Q: The target is an Hpt domain-containing protein from an Actinomycetes bacterium.

Target sequence: MFIAQNKNATGGGDGAGPLENDLGPEVYRELLTDFLSHLTSQLAAIKDAAATGDVPAARRMAHQIKGTALSFGAVHLDELADRLLRLDPDEGELLRLCAGDVEEEVGQLQAD

Starting nanobody, numbered sequentially: QVQLVESGGGPVEAGGSLRLSCAASGRTLSDYDVAWFRQAPGKEREFLSVLLVERDYTSIADSVKGRFTMSRDPAKITVYLQMNGLKPEDTAVYYCAAVEASSGTLFDLVFGFSDWGQGTQVTVSS

Folding the sequences together gives this model.
Amino acid sequence: MFIAQNKNATGGGDGAGPLENDLGPEVYRELLTDFLSHLTSQLAAIKDAAATGDVPAARRMAHQIKGTALSFGAVHLDELADRLLRLDPDEGELLRLCAGDVEEEVGQLQAD
Amino acid sequence: QVQLVESGGGPVEAGGSLRLSCAASGRTLSDYDVAWFRQAPGKEREFLSVLLVERDYTSIADSVKGRFTMSRDPAKITVYLQMNGLKPEDTAVYYCAAVEASSGTLFDLVFGFSDWGQGTQVTVSS
């Protein structure tokens, strides 16, 4: 996993981000489409984990999200993934709350 | 799966040049998208470049643009990373990765979810 580029993700709204600059806009859009498709599966897994209190499963998804989110300028999603990673296994109520926040954020990213 | 071997690294003085090679064991890379990465000690792995074979498209990361270029031989067996104007901060292990262009795994290639070789060490002295 190469993460060096995503620590400086500023999003495409103020010009090309580091990933878009490195790859060009057309390739970036293909990767963005794949990223959003992966988020659909990851959100479903996080919601299933929240329904059963399975904090370890949610943390596994959060690790995946952190590997890519900043490369696409998804700063708030990256923050939410950090919150999931900090959960203890007995914090299922906090997992449910964070899963709701993740669902809202994924919905906003996919509307863009 | 394709097994990749990186070569061409070594010690070099600042300002010097090296050409790294990426080759597949027992086959050509003619139908493969190929990427180069590097990892310095204690640092995260850094994307450097990608070659998209079906589009005949090459991209180079901003951090090395103007100094590094990708190319491949006419028979499309070997992919190269030409590195000019080398600096001490270019010291790292350099890796290539490849995926079949038709497989739809470009995401995995760019984000490093593919298999890596052992890499080739580049050491730039001042």
């Amino acid at each position: 996993m190469f993460i060096a580029q995503n620590k400086n993700a500023t999003g495409g709204g103020d010009g090309a981000g580091p990933l878009e600059n490195d790859l060009g806009p057309e390739v970036y859009r293909e990767l963005l489409t794949d990223f959003l498709s992966h988020l659909t599966s990851q959100l479903a897994a996080i919601k299933d984990a929240a329904a059963t209190g399975d904090v370890p499963a949610a943390r596994r998804m959060a690790h995946q999200i952190k590997g890519t989110a900043l490369s696409f300028g998804a700063v708030h999603l990256d923050e939410l993934a950090d919150r999931l990673l900090r959960l203890d296994p007995d914090e299922g109520e906090l997992l449910r709350l964070c899963a709701g926040d993740v669902e809202e954020e994924v919905g906003q990213l996919q509307a863009d | 799966q394709v097994q990749l071997v990186e070569s061409g690294g070594g010690p070099v003085e600042a300002g010097g040049s090296l050409r790294l090679s990426c080759a597949a064991s027992g086959r050509t890379l003619s139908d493969y998208d190929v990427a180069w990465f590097r990892q310095a000690p204690g640092k995260e792995r850094e994307f450097l470049s990608v070659l998209l074979v079906e589009r005949d498209y090459t991209s180079i990361a901003d951090s090395v643009k103007g100094r590094f270029t990708m190319s491949r031989d006419p028979a499309k067996i070997t992919v190269y990373l030409q590195m000019n104007g080398l600096k001490p901060e270019d010291t790292a292990v350099y890796y290539c990765a490849a995926v079949e262009a038709s497989s739809g795994t470009l995401f995995d290639l760019v984000f490093g979810f593919s298999d890596w070789g052992q890499g080739t060490q580049v050491t730039v002295s001042s």

Nothing here is measured: all structures and effects on binding are computed predictions.

What impact does F113N have on the predicted binding strength of this binder?

A: Predicted binding strength increases. In the binder's CDR3, Phe113 only grazes the target's Met1 and Thr68, while the smaller, polar Asn113 settles against Met1. An aromatic ring with so little to cover may be unnecessary here, though this small contact change hardly explains the gain. This candidate becomes the incumbent.

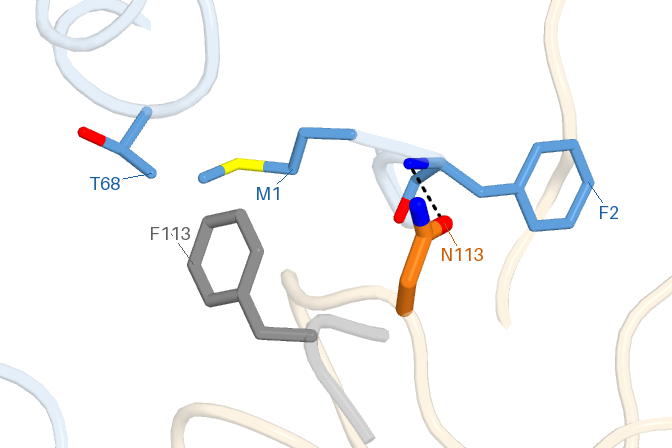
F113N near the target's Met1, Phe2 and Thr68, with the old side chain in gray, the new one in orange and target residues in blue. Only one of the repeated predictions is pictured each time, with dashes for its possible hydrogen bonds; the description keeps to bonds found in a majority of the models.

Q: Is Y57A predicted to improve, impair or maintain binding?

A: It is predicted to impair binding severely. Tyr57, in CDR2, hydrogen-bonds to the backbone of the target's Leu23 and rests against its Val27. With alanine, the binder cannot be placed with confidence, so there are no new contacts to trust. A methyl group offers neither the hydroxyl nor the broad ring, and the pair probably anchors this loop. The incumbent stays.

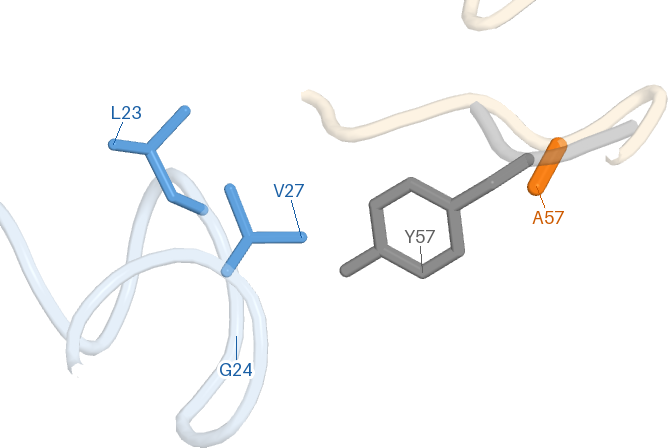
Y57A laid onto the earlier design's pose, beside the target's Leu23, Gly24 and Val27.

Q: Does R55N strengthen the binder's modelled hold on the target?

A: No, binding is predicted to weaken. The CDR2 residue Arg55 forms a salt bridge with the target's Glu30, whereas the shorter, neutral asparagine finds no lasting partner. The binder shifts, gaining a hydrogen bond from its Ser59 to the target's Leu23 backbone and a contact from its Asp62 to the target's Asn21. These apparently cannot replace the charge pair, and Arg55 is kept.

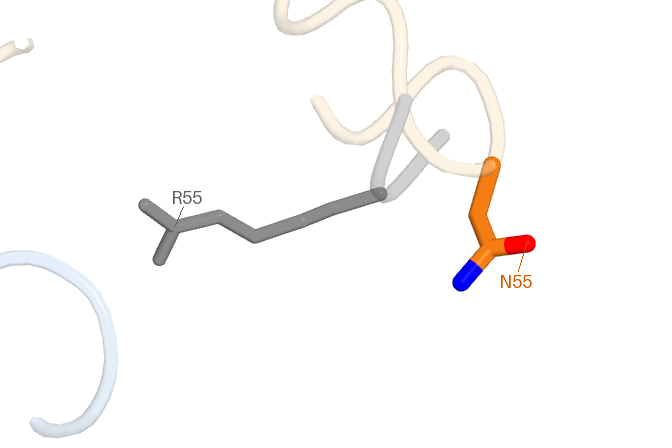
R55N with the old binder laid onto the new pose, where no target residue is near enough to be drawn.

Q: How does F107G/F111Q affect computed binding strength?

A: Predicted binding strength falls sharply. Both positions lie in CDR3. Phe107 covers the target's Leu31, Asp34, Phe35, His38 and Thr68, and Phe111 covers its Thr68, Ser71 and Phe72. Glycine has no side chain and glutamine is polar, and with them no reliable pose emerges. The rings probably form the hydrophobic core of the interface, although a joint mutation cannot show which matters more. Both are retained.

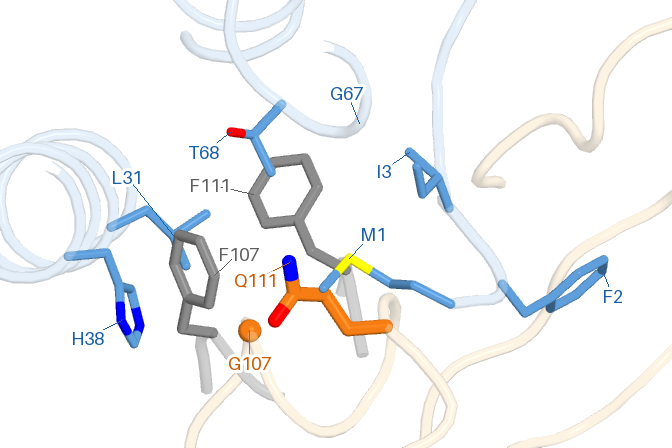
F107G/F111Q laid onto the earlier design's pose, with target residues including Leu31, His38, Gly67 and Thr68.

Q: Is V110F expected to improve, impair or maintain binding?

A: It is predicted to improve binding. Val110, in CDR3, reaches just the target's Leu31, but phenylalanine spans Leu19, Leu23 and Leu31. The larger ring seems to fill a hydrophobic patch that valine leaves partly open.

The pose adjusts too. The binder's Phe47 picks up the target's Leu19, its Leu106 picks up Glu30, and its Ser59 loses side contact with Leu23. The hydrogen bond from the binder's Tyr57 moves from the target's Leu23 backbone to that of Gly24. The incumbent now carries F113N/V110F.

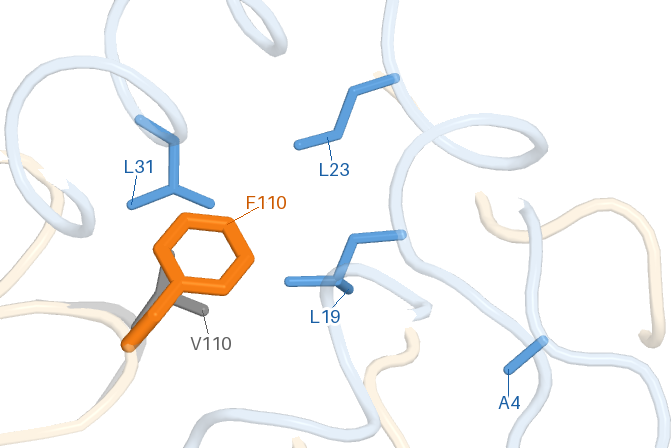
V110F among the target's Ala4, Leu19, Leu23 and Leu31.

Q: Does R55Y tighten the binder's predicted grip?

A: No, the modelled grip loosens. The salt bridge to the target's Glu30 disappears, and tyrosine makes no consistent contact in its place. As the pose moves, the binder's Tyr57 returns to the target's Leu23 backbone. A small and a large neutral side chain both fall short at position 55, which suggests that arginine's positive charge is what counts. The incumbent is unchanged.

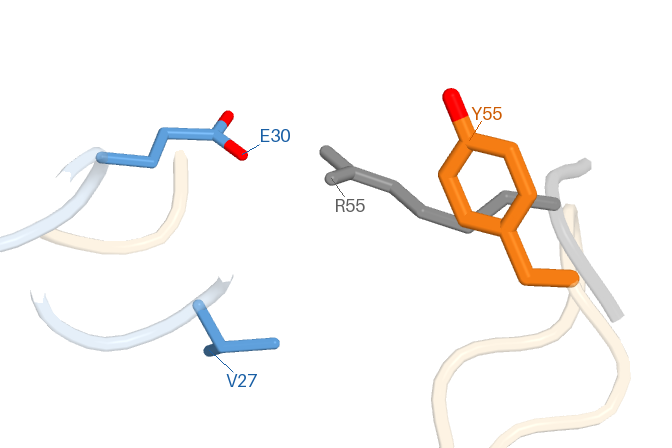
R55Y near the target's Val27 and Glu30.

Q: What is the predicted impact of L106Y on binding strength?

A: Computed binding strength decreases. Leu106, in CDR3, lies against the target's Glu30 and Leu31. Tyrosine keeps both, adds Val27 and hydrogen-bonds to Glu30. The binder also shifts, so that its Arg55 gains a salt bridge with the target's Glu26, its Thr105 hydrogen-bonds to Asp34, and its Tyr57 switches to the Leu23 backbone.

However, the binder's Phe47 and Phe110 both lose the target's Leu19. That hydrophobic packing may be worth more than the new polar bonds, which must compete with water. Leucine stays.

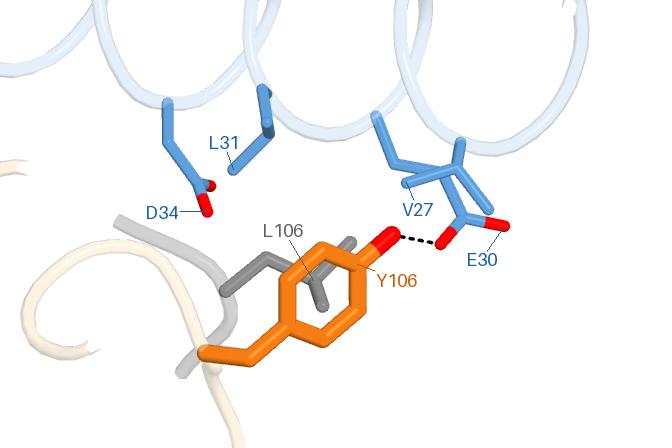
L106Y beside the target's Val27, Glu30, Leu31 and Asp34.

Q: Would L106F/F107Y improve, impair or maintain modelled binding?

A: It is expected to impair binding. The binder's Phe106 adds the target's Val27 to leucine's contacts. Its Tyr107 keeps the target's Leu31, Asp34, Phe35 and His38 but gives up Thr68. The pose moves, and the binder's Phe47 again parts from the target's Leu19. This echoes L106Y and hints that a ring at 106 disturbs the fit, but the two mutations are not separated here. Neither is carried forward.

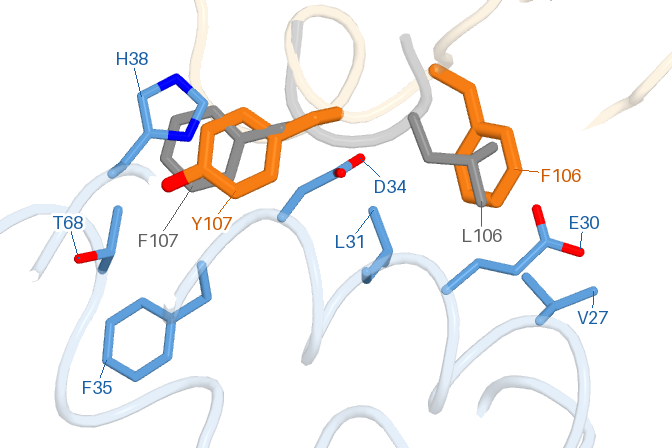
L106F/F107Y with the target's Val27, Glu30, Leu31, Asp34, Phe35, His38 and Thr68.

Q: Does L106I/F111L strengthen the predicted hold on the target?

A: No, binding is expected to get weaker. The binder's Ile106 trades the target's Leu31 for Val27. In the incumbent, Phe111 sits against the target's Leu31, Thr68, Ser71 and Phe72, whereas Leu111 merely brushes Phe2 and Thr68. In the shifted pose, the binder's Arg45 reaches the target's Phe2 and its Phe107 reaches Phe72, evidently without compensating. Leucine may lack the breadth needed at 111, though Ile106 could contribute to the loss. The incumbent stands.

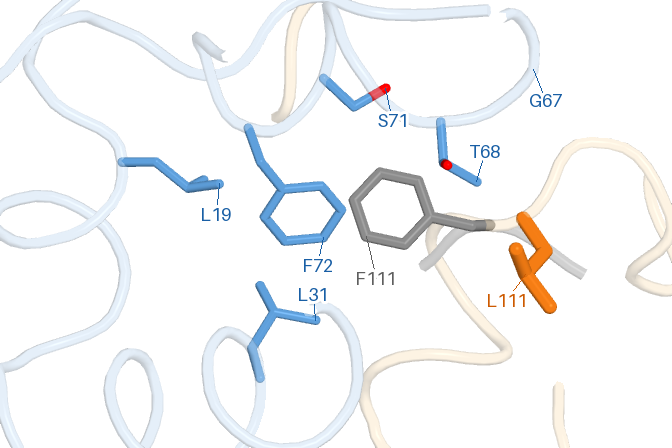
F111L with target residues including Leu31, Thr68, Ser71 and Phe72.

Q: What does L106I/F111M do to computed binding strength?

A: Predicted binding strength decreases. The binder's Ile106 now touches the target's Val27, Glu30 and Leu31. Flexible Met111 preserves the contacts with the target's Thr68, Ser71 and Phe72 but misses Leu31. The pose shifts, bringing the binder's Phe37 and Arg45 onto the target's Phe2 and taking its Phe107 off Thr68. Methionine may imitate a flat, rigid ring imperfectly, but isoleucine is again a possible cause. The pair is dropped.

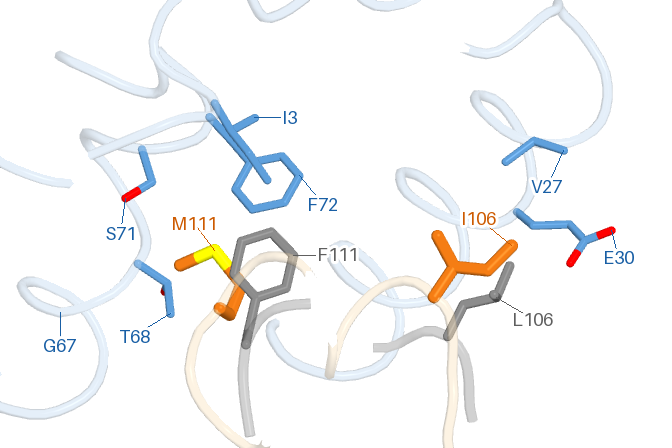
L106I/F111M with target residues including Val27, Glu30, Thr68, Ser71 and Phe72.

Q: Is V53P/F107Y expected to improve, impair or maintain binding?

A: It is predicted to improve binding. Position 53, in CDR2, has no persistent contact with the target as either valine or proline. With a shift in pose, the binder's Tyr107 keeps the target's Asp34, Phe35, His38 and Thr68 and lets go of Leu31.

These contacts do not account for the gain. Proline might stiffen CDR2, and tyrosine's hydroxyl might suit the polar surroundings of the target's Asp34 and His38. Neither is tried alone, and F107Y also appears in the less favorable pairing with L106F, so neither can take the credit. Both join the incumbent.

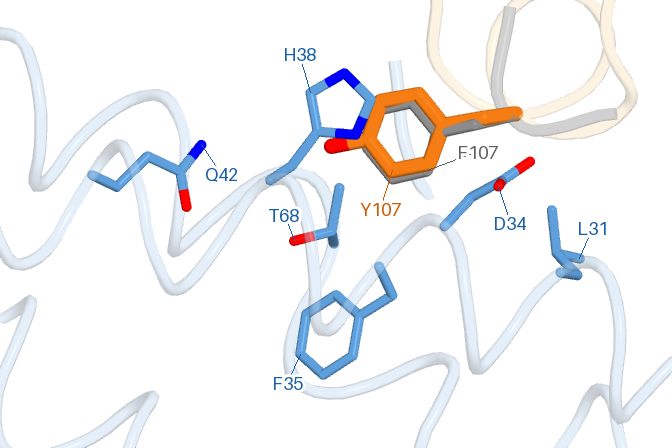
F107Y with the target's Leu31, Asp34, Phe35, His38, Gln42 and Thr68.

Q: Does V50I strengthen modelled binding?

A: No, predicted binding stays roughly where it is. At this CDR2 position, valine and isoleucine both only skim the target's Leu23, so the extra carbon seems to bury little. The hydrogen bond from the binder's Tyr57 moves from the target's Gly24 backbone to Leu23 with no evident net effect. Val50 remains.

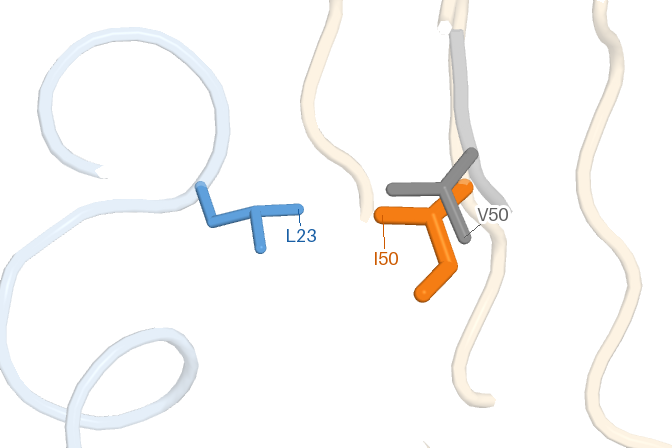
V50I next to the target's Leu23.

Q: How does F111T change predicted binding strength?

A: Modelled binding strength drops steeply. The binder's Phe111 by now touches the target's Leu19, Leu31, Thr68, Ser71 and Phe72, and threonine retains only Thr68. The pose shifts, and the binder's Tyr57 loses its bond to the target's Gly24 backbone. This single mutation isolates the importance of position 111, where a small polar side chain presumably leaves a largely hydrophobic hollow unfilled. Phenylalanine stays.

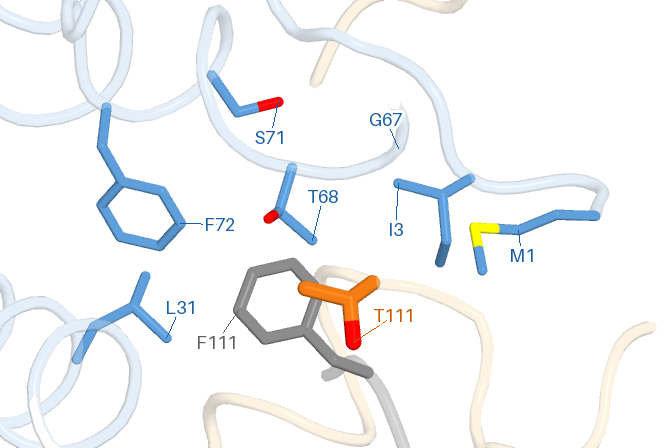
F111T with target residues including Leu31, Gly67, Thr68, Ser71 and Phe72.

Q: Is L52I predicted to improve, impair or maintain binding?

A: It is expected to maintain binding. Leu52, in CDR2, is in marginal contact with the target's Val27, and isoleucine sits against it more fully. The two side chains match in size and are similarly hydrophobic, so the closer touch probably adds too little to matter. The incumbent keeps leucine.

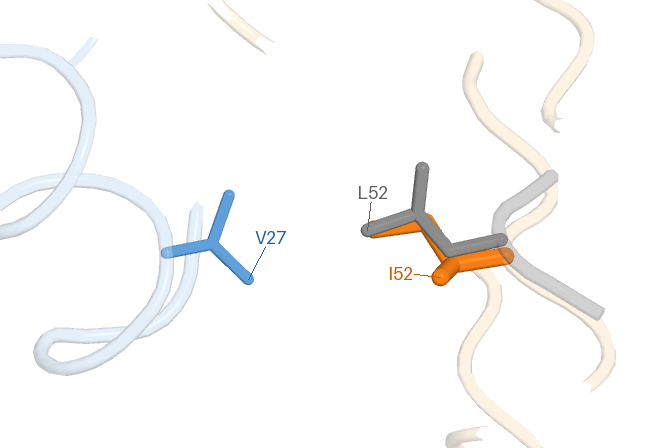
L52I next to the target's Val27.

Q: Is L52M/L109A expected to give the binder a firmer hold?

A: No, the predicted hold is weaker. The binder's Met52 grazes the target's Val27 just as leucine does, and position 109, in CDR3, makes no sustained target contact before or after. Elsewhere, the binder's Tyr107 gains the target's Phe72 while its Leu106 loses Glu30. The contacts give no clear explanation. Leu109 might support the shape of CDR3, but its effect cannot be separated from that of L52M. Neither mutation is adopted.

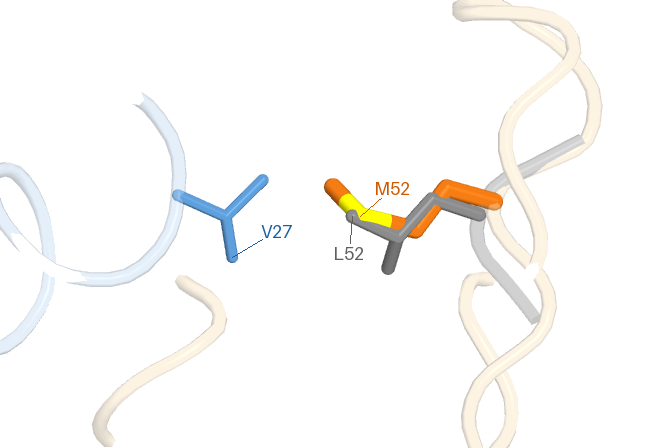
L52M beside the target's Val27.

Q: What impact does T105S have on computed binding strength?

A: Predicted binding strength is essentially unaffected. Thr105, in CDR3, lightly touches the target's Asp34, and serine, one methyl group smaller, loses even that. The contact appears to contribute little, and the incumbent stays.

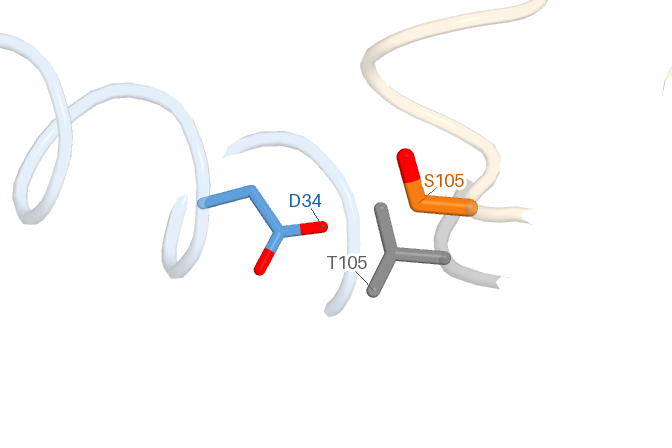
T105S near the target's Asp34.

Q: Which design comes out best overall?

A: The incumbent carrying V53P/F107Y/V110F/F113N. It is predicted to bind far better than the starting nanobody, and its interface is modelled with confidence.

Its sequence is: QVQLVESGGGPVEAGGSLRLSCAASGRTLSDYDVAWFRQAPGKEREFLSVLLPERDYTSIADSVKGRFTMSRDPAKITVYLQMNGLKPEDTAVYYCAAVEASSGTLYDLFFGNSDWGQGTQVTVSS

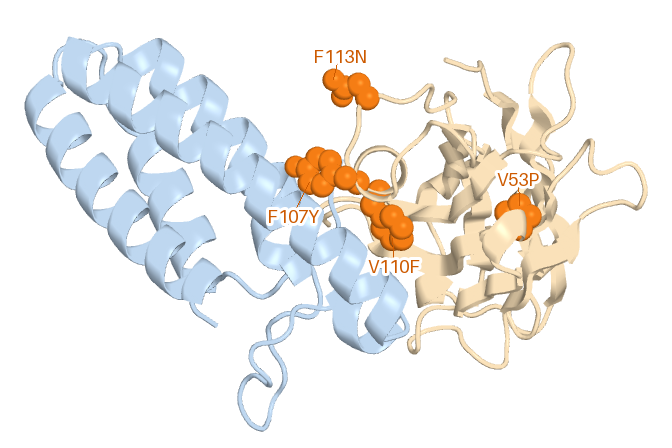
The whole final complex, with the target in pale blue, the binder in pale orange and the side chains that differ from the start as orange spheres.

Q: What does this target want from a binder?

A: The predictions favor a set of aromatic side chains in CDR3. Phe111 covers the target's Leu19, Leu31, Thr68, Ser71 and Phe72, and Phe110 spans its three leucines at 19, 23 and 31. A ring at binder position 107, tyrosine in the best design, meets the target's Asp34, Phe35, His38 and Thr68. Leucine is preferred at 106, and asparagine over phenylalanine at 113.

In CDR2, they favor positively charged Arg55 opposite the target's Glu30, and Tyr57 to lie on the target's Val27 while hydrogen-bonding to nearby backbone. Pro53 is supported only together with Tyr107. The binder's framework Phe47 adds hydrophobic contact with the target's Leu19 and Leu23, though it is never varied. Conservative swaps at binder positions 50, 52 and 105, made singly, change little.

The predictions argue against shrinking the rings at binder positions 57 and 111, removing the charge at 55, or placing an aromatic residue at 106. Extra contacts do not assure stronger predicted binding, particularly when the pose gives up the target's Leu19 to make them.